# Substitutions in a minibinder against a xylose operon regulatory protein

The target is the xylose operon regulatory protein of Grimontia marina, possibly a single domain of it: MGRLPFIRENFKKGIKVQQVVDSTGYSRTLIERRYKEAMGYSIHKALHDAKLEYAQKLLISTNLSVGEIAKLSGYSSEEYLYRIFRTEVNMTPIDYREKGV

The starting binder is a helical design of 94 residues: SAEELAKIIIKILEKAIDEARKKKSLEFSIPELYVIYNKGQKLLFMAKEKYKEEYKEDPEKEKEARERIEKLFSEVEDLLSELMVVIEKLEAAQ

Structure prediction before any mutation:
């Protein structure tokens, strides 16, 4: 199970599930199944939670712009980070930062 | 074109995700969401191959489009993962 350290070390570089799968040389279906069996949650959930947690940490601990935080957290765009916050946190990234003060 | 295909995939995935998050929506069953996920992966692969062919002999034009198109591909990847997270939440709620 070398895939967990890879996710934690590389999610900030904008890695995607397919990049993790490609690094193993096995089929996507096999990797997704084996990961979930071993961890009790999917590789998609692992990546999703790690990126969101990091973005939240940066919003509270820095003055970086939302666009810079999206990039550092591995999201495709600032607009996508707003989408994730709306759907998963039920507030904007700016609102989240203000409440964390 | 590859850019147009990527934009279409994005719209399809966003719709599937948004409908799946509506608890009373019957637009997509869980098996249909898996089909959409798998087709989205195949279509993204095709879009990336199409991008390579479109710019194979025009690297200057490729450089002009690279950031824009790669950003779209990155968004498709984000949405594919998001769709799977939503599917898994629906399965857990059953």
């Amino acid at each position: 199970m070398g895939r967990l350290p890879f996710i934690r070390e590389n999610f900030k570089k904008g890695i995607k599930v397919q990049q993790v799968v490609d690094s193993t040389g096995y089929s996507r279906t096999l990797i997704e199944r084996r990961y979930k069996e071993a961890m009790g949650y999917s590789i998609h959930k692992a990546l999703h939670d790690a990126k969101l947690e990091y973005a939240q940490k940066l919003l509270i601990s820095t003055n970086l712009s939302v666009g810079e935080i999206a990039k550092l957290s591995g999201y495709s765009s600032e607009e996508y980070l707003y989408r994730i916050f709306r759907t998963e946190v039920n507030m904007t990234p700016i609102d989240y930062r203000e409440k964390g003060v | 074109s590859a850019e147009e295909l990527a934009k279409i995939i994005i719209k399809i995935l966003e719709k599937a995700i948004d409908e799946a998050r509506k608890k009373k929506s019957l637009e997509f069953s869980i098996p249909e969401l898996y089909v959409i996920y798998n087709k989205g992966q195949k279509l993204l692969f095709m879009a990336k191959e199409k991008y390579k062919e479109e710019y194979k002999e025009d690297p200057e034009k490729e450089k002009e489009a690279r950031e824009r198109i790669e950003k779209l591909f990155s968004e498709v990847e984000d949405l594919l993962s998001e769709l799977m997270v939503v599917i898994e939440k629906l399965e857990a709620a059953q």

The binder docks mainly through its third helix. That helix runs past a polar patch formed by the target's Lys16, Lys51 and Ser76, alongside target Tyr80 and Arg83, and across target His44 and His48. The binder's first helix reaches target Arg83, Thr87 and Glu88, while its second meets target Arg28, Glu32 and His44.

All structures and binding effects here are computed, and none has been tested experimentally. Each trial makes substitutions in the running best, initially the starting binder, and is compared with it.

## Trial 1: Gln41Val and Glu75Phe

Binder Gln41, in helix 2, rests against target Arg28, and binder Glu75, in helix 3, grazes target Ser76. With both replaced, computed binding goes down sharply. The variant cannot be placed reliably, so its contacts are unknown. Both substitutions trade polar groups for hydrophobic ones, and this trial cannot separate their effects.

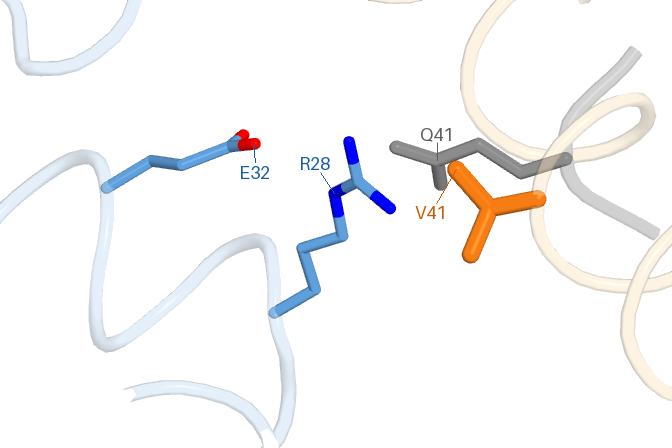
Gln41Val near target Arg28 and Glu32, with the old side chain gray, the new one orange and target residues blue. In every panel, a dashed line is a polar contact in that particular model; only those that persist from model to model count as bonds in the text.

## Trial 2: Asp78Met and Leu79Trp

In helix 3, binder Asp78 forms salt bridges with target Lys16 and Lys51 and hydrogen-bonds to target Ser76. Its neighbour Leu79 lies against target Tyr80. The modelled interaction gets much weaker, and no dependable docking remains. Methionine cannot reproduce the carboxylate's charge pairing, and tryptophan may crowd the tyrosine, so either could be responsible.

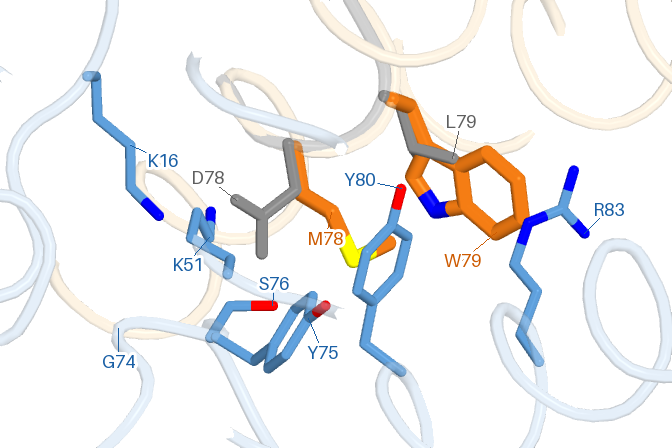
Asp78Met and Leu79Trp overlaid on the earlier pose, near target Lys16, Lys51, Ser76 and Tyr80.

## Trial 3: Ser29Leu and Ser74Asp

Binder Ser29 sits in a loop without lasting target contact, while Ser74, in helix 3, touches target Ser76. Computed binding is essentially unchanged, and the starting design stays. Leu29 still finds no steady partner. Asp74 touches target Lys16 and Ser76 but forms no salt bridge, which may be why the added charge brings nothing.

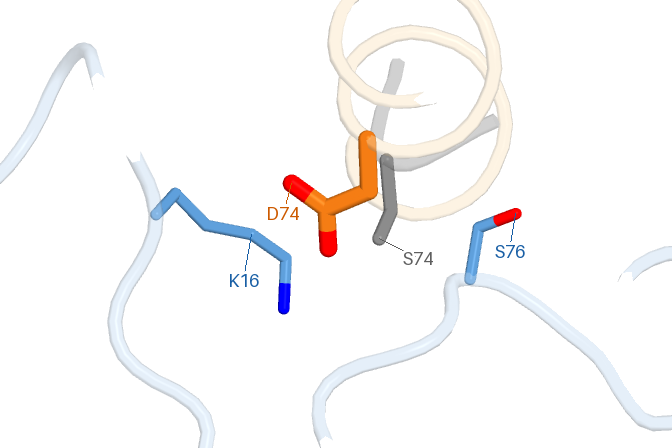
Ser74Asp beside target Lys16 and Ser76.

## Trial 4: Gln41Val and Ser81Thr

Binder Gln41 contacts target Arg28, and Ser81, in helix 3, hydrogen-bonds to target His44. The modelled interface improves, and both substitutions enter the running best.

Val41 still meets the arginine, while Thr81 sits against the histidine without the hydrogen bond. Threonine's extra methyl group may give a snugger fit, but neither substitution is isolated. Since valine is acceptable here, Phe75 becomes the likelier culprit in trial 1.

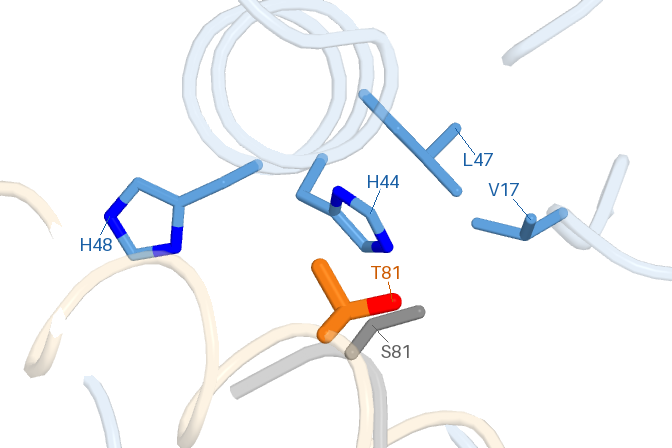
Ser81Thr among target Val17, His44, Leu47 and His48.

## Trial 5: Val85Leu

Binder Val85, in helix 3, nestles against target His44 and His48. Leucine leaves the modelled interaction about as strong as before and is not kept. It touches target Lys45 and His48 instead, so the longer side chain seems merely to exchange one contact for another.

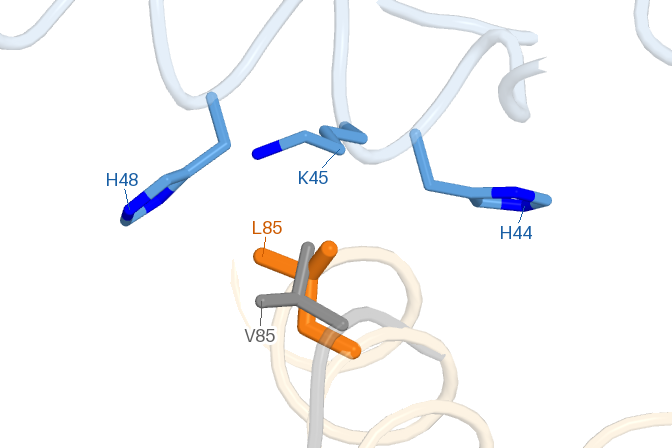
Val85Leu with target His44, Lys45 and His48.

## Trial 6: Thr81Asp and Lys89Arg

Binder Thr81 lies against target His44, and Lys89, further along helix 3, forms a salt bridge with target Glu88. Computed binding holds level, so the running best is unchanged. Asp81 hydrogen-bonds to the histidine, Arg89 keeps the salt bridge, and binder Tyr37 gains a hydrogen bond to target Arg28. The substitutions could both be neutral, or they could cancel.

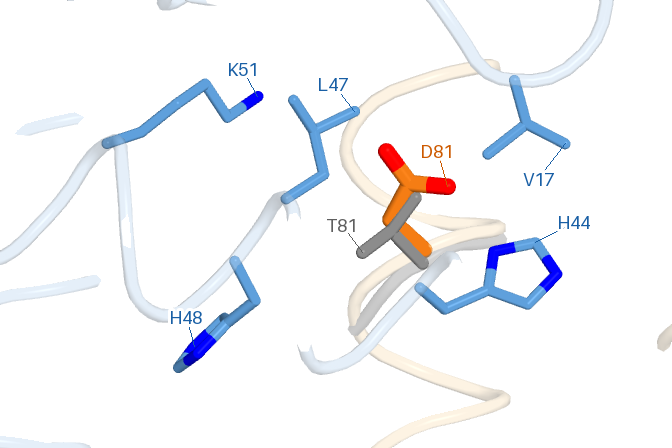
Thr81Asp near target His44, His48 and Lys51.

## Trial 7: Arg21Leu

From helix 1, binder Arg21 touches target Thr87 and pairs with the charge of target Glu88. The substitution is predicted neither to stabilize nor to destabilize the complex, and arginine stays. Leu21 keeps the threonine contact and loses the salt bridge. Binder Tyr37 gains a hydrogen bond to target Arg28, and binder Glu82 a contact with target Ile84. Either these compensate or the bridge contributes little.

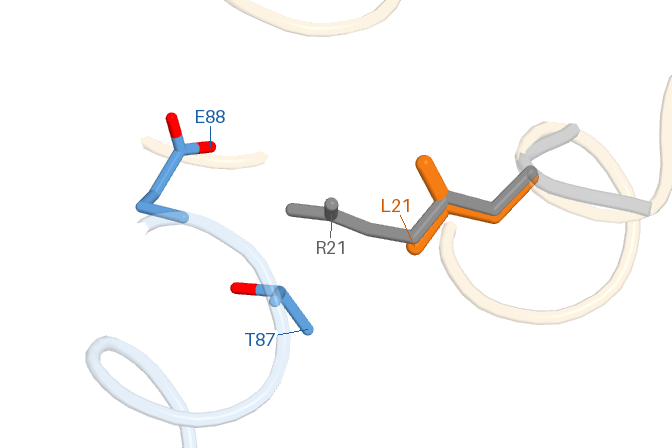
Arg21Leu beside target Thr87 and Glu88.

## Trial 8: Leu79Val

Binder Leu79 leans on target Tyr80. When it is shortened to valine, the modelled interface deteriorates badly. Val79 hardly reaches the tyrosine, and binder Ser74 loses contact with target Ser76, although binder Tyr37 gains a hydrogen bond to target Arg28. Hydrophobic character alone appears insufficient here: the side chain probably needs leucine's reach.

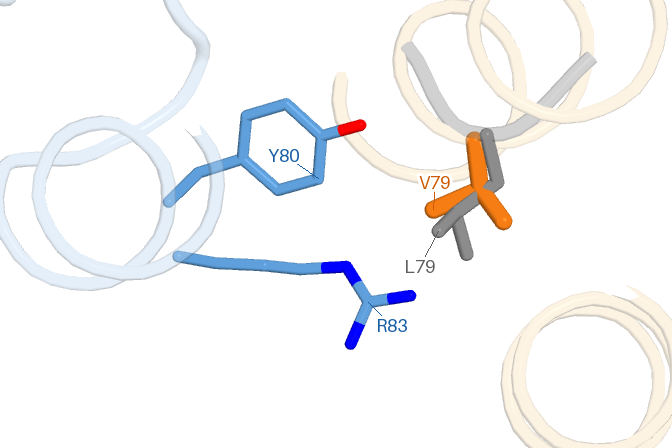
Leu79Val next to target Tyr80 and Arg83.

## Trial 9: Glu88Pro

The binder's own Glu88, in helix 3, hydrogen-bonds to target Ser42. Proline is predicted to destabilize the complex severely, leaving no trustworthy binding geometry. It lacks both the carboxylate and the backbone NH that a helix uses for hydrogen bonding, so helix distortion may matter as much as the lost contact.

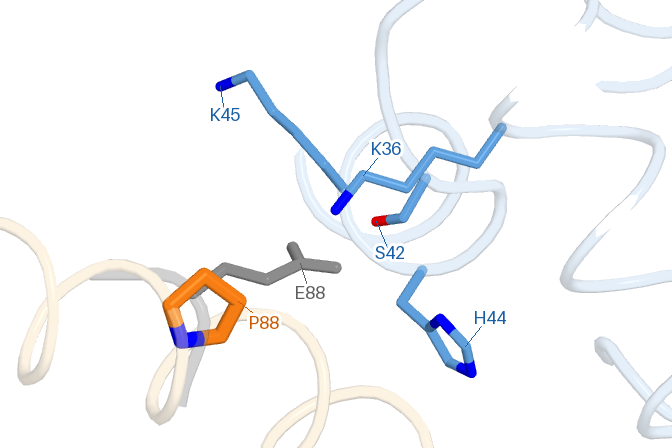
Glu88Pro superimposed on the earlier pose, near target Ser42, His44 and Lys45.

## Trial 10: Met84Thr

Binder Met84, also in helix 3, lies against target His44. Computed binding goes down steeply, and the binder's placement becomes uncertain. Threonine is shorter, more polar and less favourable in a helix, so it plausibly covers the histidine less well than flexible methionine.

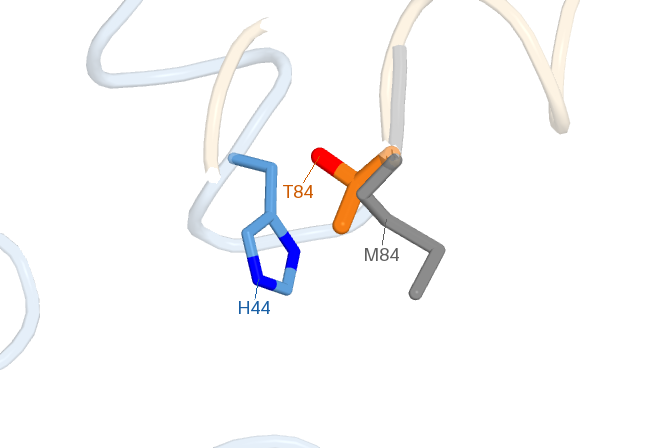
Met84Thr laid onto the earlier pose beside target His44.

## Trial 11: Arg21Lys and Thr81Asp

Binder Arg21 engages target Thr87 and Glu88, while Thr81 touches target His44. Together the substitutions make the modelled interaction weaker.

Lys21 retains the salt bridge and hydrogen-bonds to target Thr87, and the gains at binder Tyr37 and Glu82 from trial 7 recur. Asp81 touches the histidine without a hydrogen bond. The contacts do not readily explain the loss, though partly shielding a carboxylate from water could be costly.

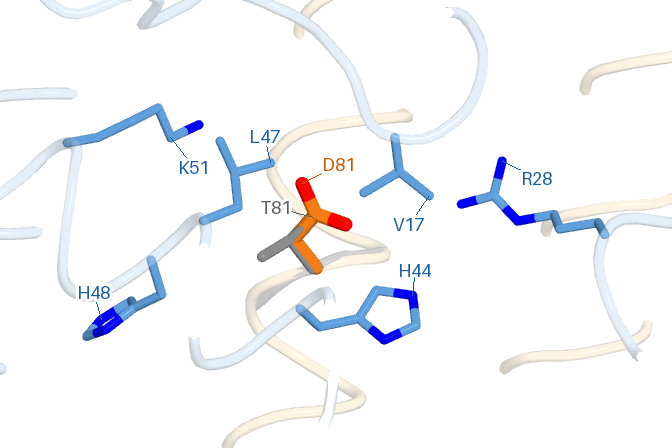
Thr81Asp with target Arg28, His44, His48 and Lys51.

## Trial 12: Lys89Arg

Binder Lys89 forms a salt bridge with target Glu88. Arginine alone is predicted to stabilize the complex, and it joins Val41 and Thr81 in the running best.

The partner is the same, so the gain may come from the reach and hydrogen-bonding geometry of the guanidinium group. This also suggests that Asp81 cancelled arginine's benefit in trial 6.

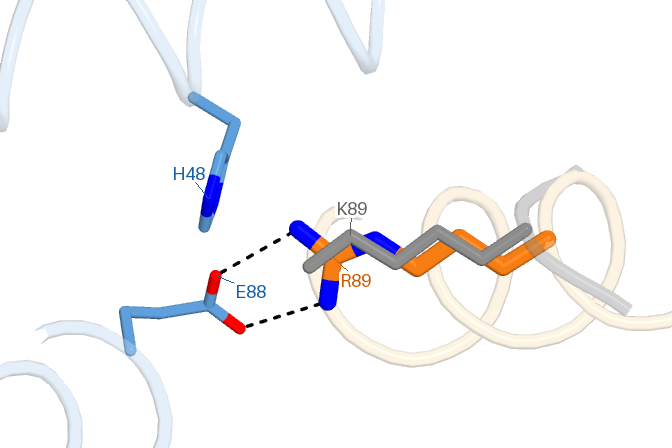
Lys89Arg near target His48 and Glu88.

## Trial 13: Glu75His and Thr81Asp

Binder Glu75 only brushes target Ser76, and Thr81 rests on target His44. The modelled interface deteriorates. His75 makes marginal contact with target Ser76 and Tyr80, while Asp81 hydrogen-bonds to target His44. Earlier results cast suspicion on the aspartate, but a cost from His75 cannot be excluded.

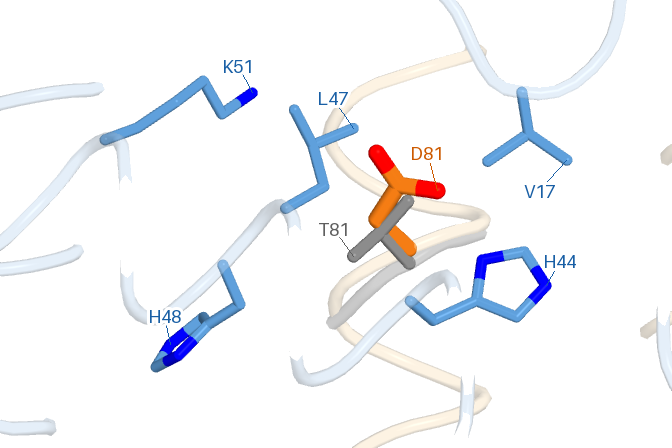
Thr81Asp amid target Val17, His44, Leu47 and His48.

## Trial 14: Lys48Ala and Val85Asn

Binder Lys48, in helix 2, just reaches target Gln18, whereas Val85 sits against target His44 and His48. The modelled interaction gets far weaker, with no reliable docked arrangement. Leucine was tolerated at binder position 85, so a polar amide in a nonpolar role is a reasonable suspect. Lys48Ala may also contribute.

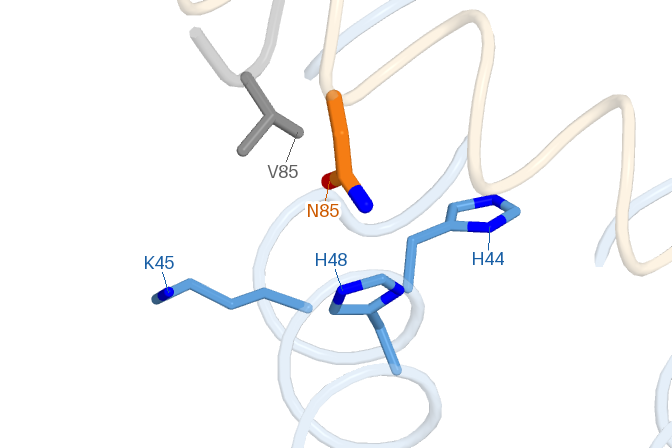
Val85Asn beside target His44, Lys45 and His48.

## Trial 15: Ser74Asp and Thr81Asp

In the running best, binder Ser74 hydrogen-bonds to target Lys16 and touches target Ser76, and Thr81 contacts target His44. With aspartate at both positions, computed binding goes down.

Asp74 keeps both neighbours but loses the hydrogen bond. Asp81 gains a hydrogen bond to target His44 and a salt bridge with target Lys51, while binder Val85 loses touch with that histidine. The new polar contacts may not repay the lost packing and the cost of removing water from the charge.

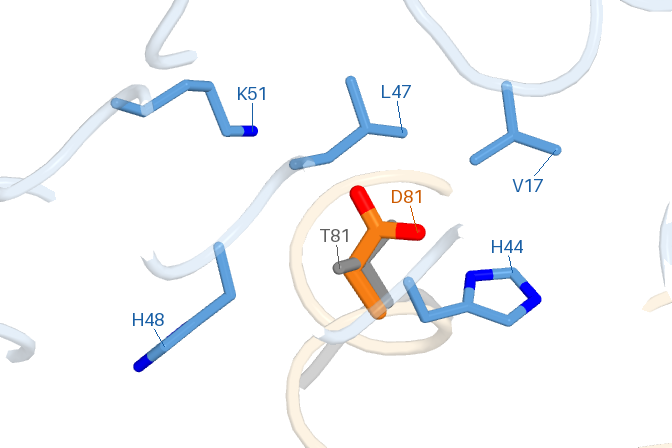
Thr81Asp alongside target His44, Leu47, His48 and Lys51.

## Trial 16: Arg21Tyr and Met84Thr

Binder Arg21 contacts target Thr87 and Glu88, close to the like charge of target Arg83, and Met84 meets target His44. The pair is predicted to destabilize the complex.

Tyr21 keeps only the threonine contact, and Thr84 still touches the histidine. Binder Thr81 gains a hydrogen bond to target His44 and contact with His48, but binder Leu79 and Val85 part from target Tyr80 and His44, respectively. This hints that helix 3 sits differently. Why the loss is milder than in trial 10 is unclear.

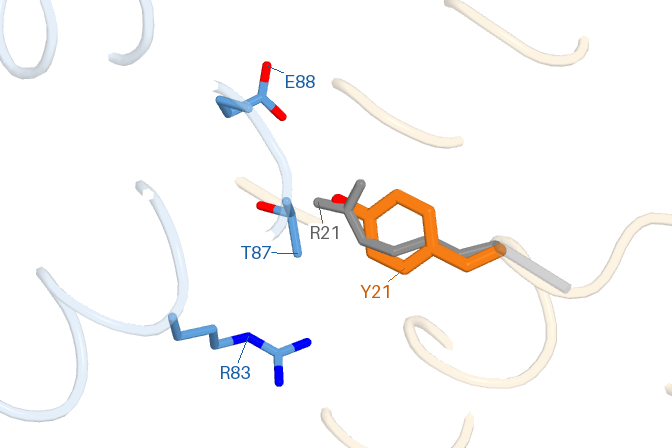
Arg21Tyr near target Arg83, Thr87 and Glu88.

## Trial 17: Asp78Gly

Binder Asp78 links target Lys16, Lys51 and Ser76, and its backbone hydrogen-bonds to target Tyr80. The modelled interface deteriorates drastically, and no convincing placement is found. Glycine removes the side chain's whole polar network and tends to loosen helices, and both effects probably count.

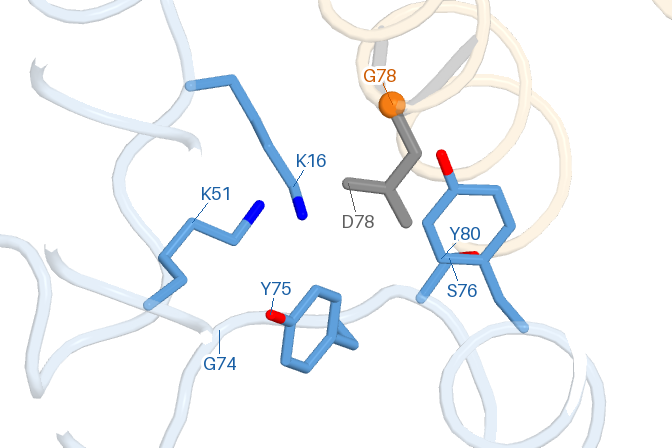
Asp78Gly overlaid on the earlier pose, with target Lys16, Lys51, Ser76 and Tyr80.

## Trial 18: Ser74Asp

Binder Ser74 offers a hydrogen bond to target Lys16 and lies beside target Ser76. Computed binding hardly moves, and serine is retained. Asp74 keeps only the contact with target Ser76, so the hydrogen bond looks dispensable. This points to Asp81 as the main liability in trial 15.

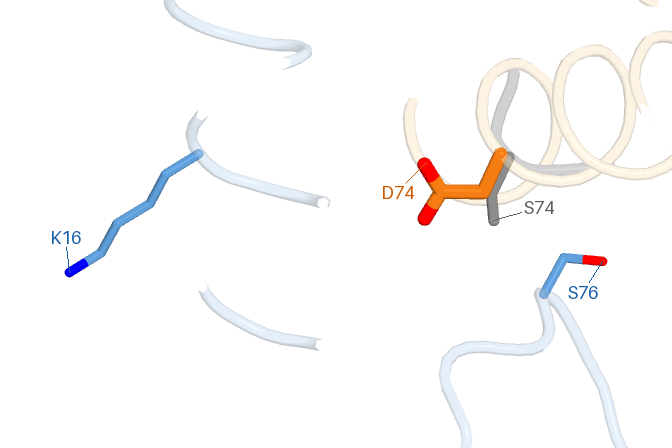
Ser74Asp with target Lys16 and Ser76.

## Trial 19: Ser74Trp and Glu77Val

Binder Ser74 contacts target Lys16 and Ser76. One helical turn along, Glu77 touches the same lysine and forms a salt bridge with target Arg28. The modelled interaction becomes much weaker, and the docking is too uncertain to read. Tryptophan may be too bulky, and valine cannot make the salt bridge, but their shares of the loss are unknown.

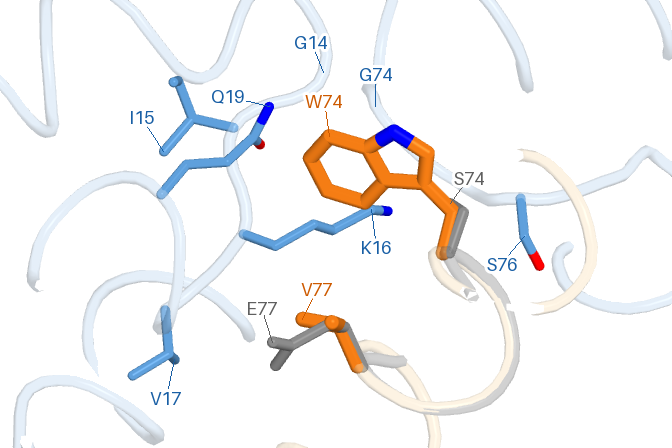
Ser74Trp and Glu77Val superimposed on the earlier pose, near target Lys16, Val17 and Ser76.

## The overall best design

The best design comes from trial 12 and carries Gln41Val, Ser81Thr and Lys89Arg: SAEELAKIIIKILEKAIDEARKKKSLEFSIPELYVIYNKGVKLLFMAKEKYKEEYKEDPEKEKEARERIEKLFSEVEDLLTELMVVIERLEAAQ

Its computed binding is far stronger than that of the starting design, and its interface is predicted with confidence.

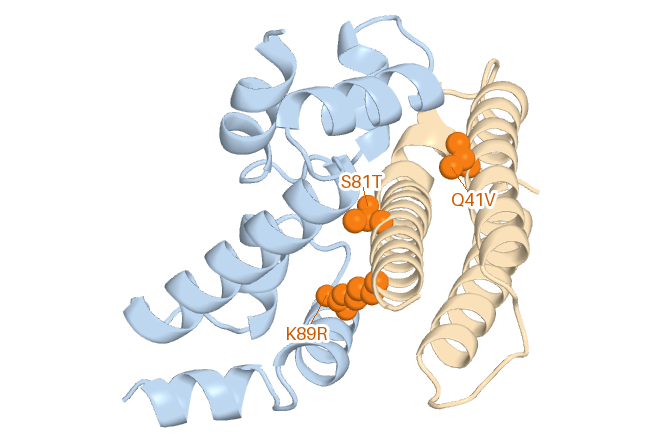
The final complex, with the target pale blue, the binder pale orange and the side chains that differ from the start as orange spheres.

## What this target wants from a binder

The predictions favor a helix with an acidic anchor and well-fitted nonpolar side chains nearby. The anchor is binder Asp78, facing target Lys16, Lys51 and Ser76. Binder Leu79 supplies the reach to target Tyr80, Met84 covers target His44, and position 85 accepts valine or leucine against target His48.

At binder position 89, arginine is favored over lysine opposite target Glu88. At binder position 81, neutral threonine appears preferable to aspartate, even when aspartate adds polar contacts, although its gain over serine is seen only together with Val41.

The best model also pairs binder Asp18 and Glu82 with target Arg83, binder Glu77 with target Arg28, and binder Tyr37 with target Arg28, Glu32 and His44. None of these binder residues is tested alone. Binder positions 21 and 74 allow some freedom, accepting leucine and aspartate, respectively.

The predictions argue against removing the binder's carboxylate at 78, shortening its side chains at 79 or 84, and placing proline at 88. Bulky aromatics at 74, 75 or 79, valine at 77 and asparagine at 85 also look risky, though that evidence comes only from paired substitutions.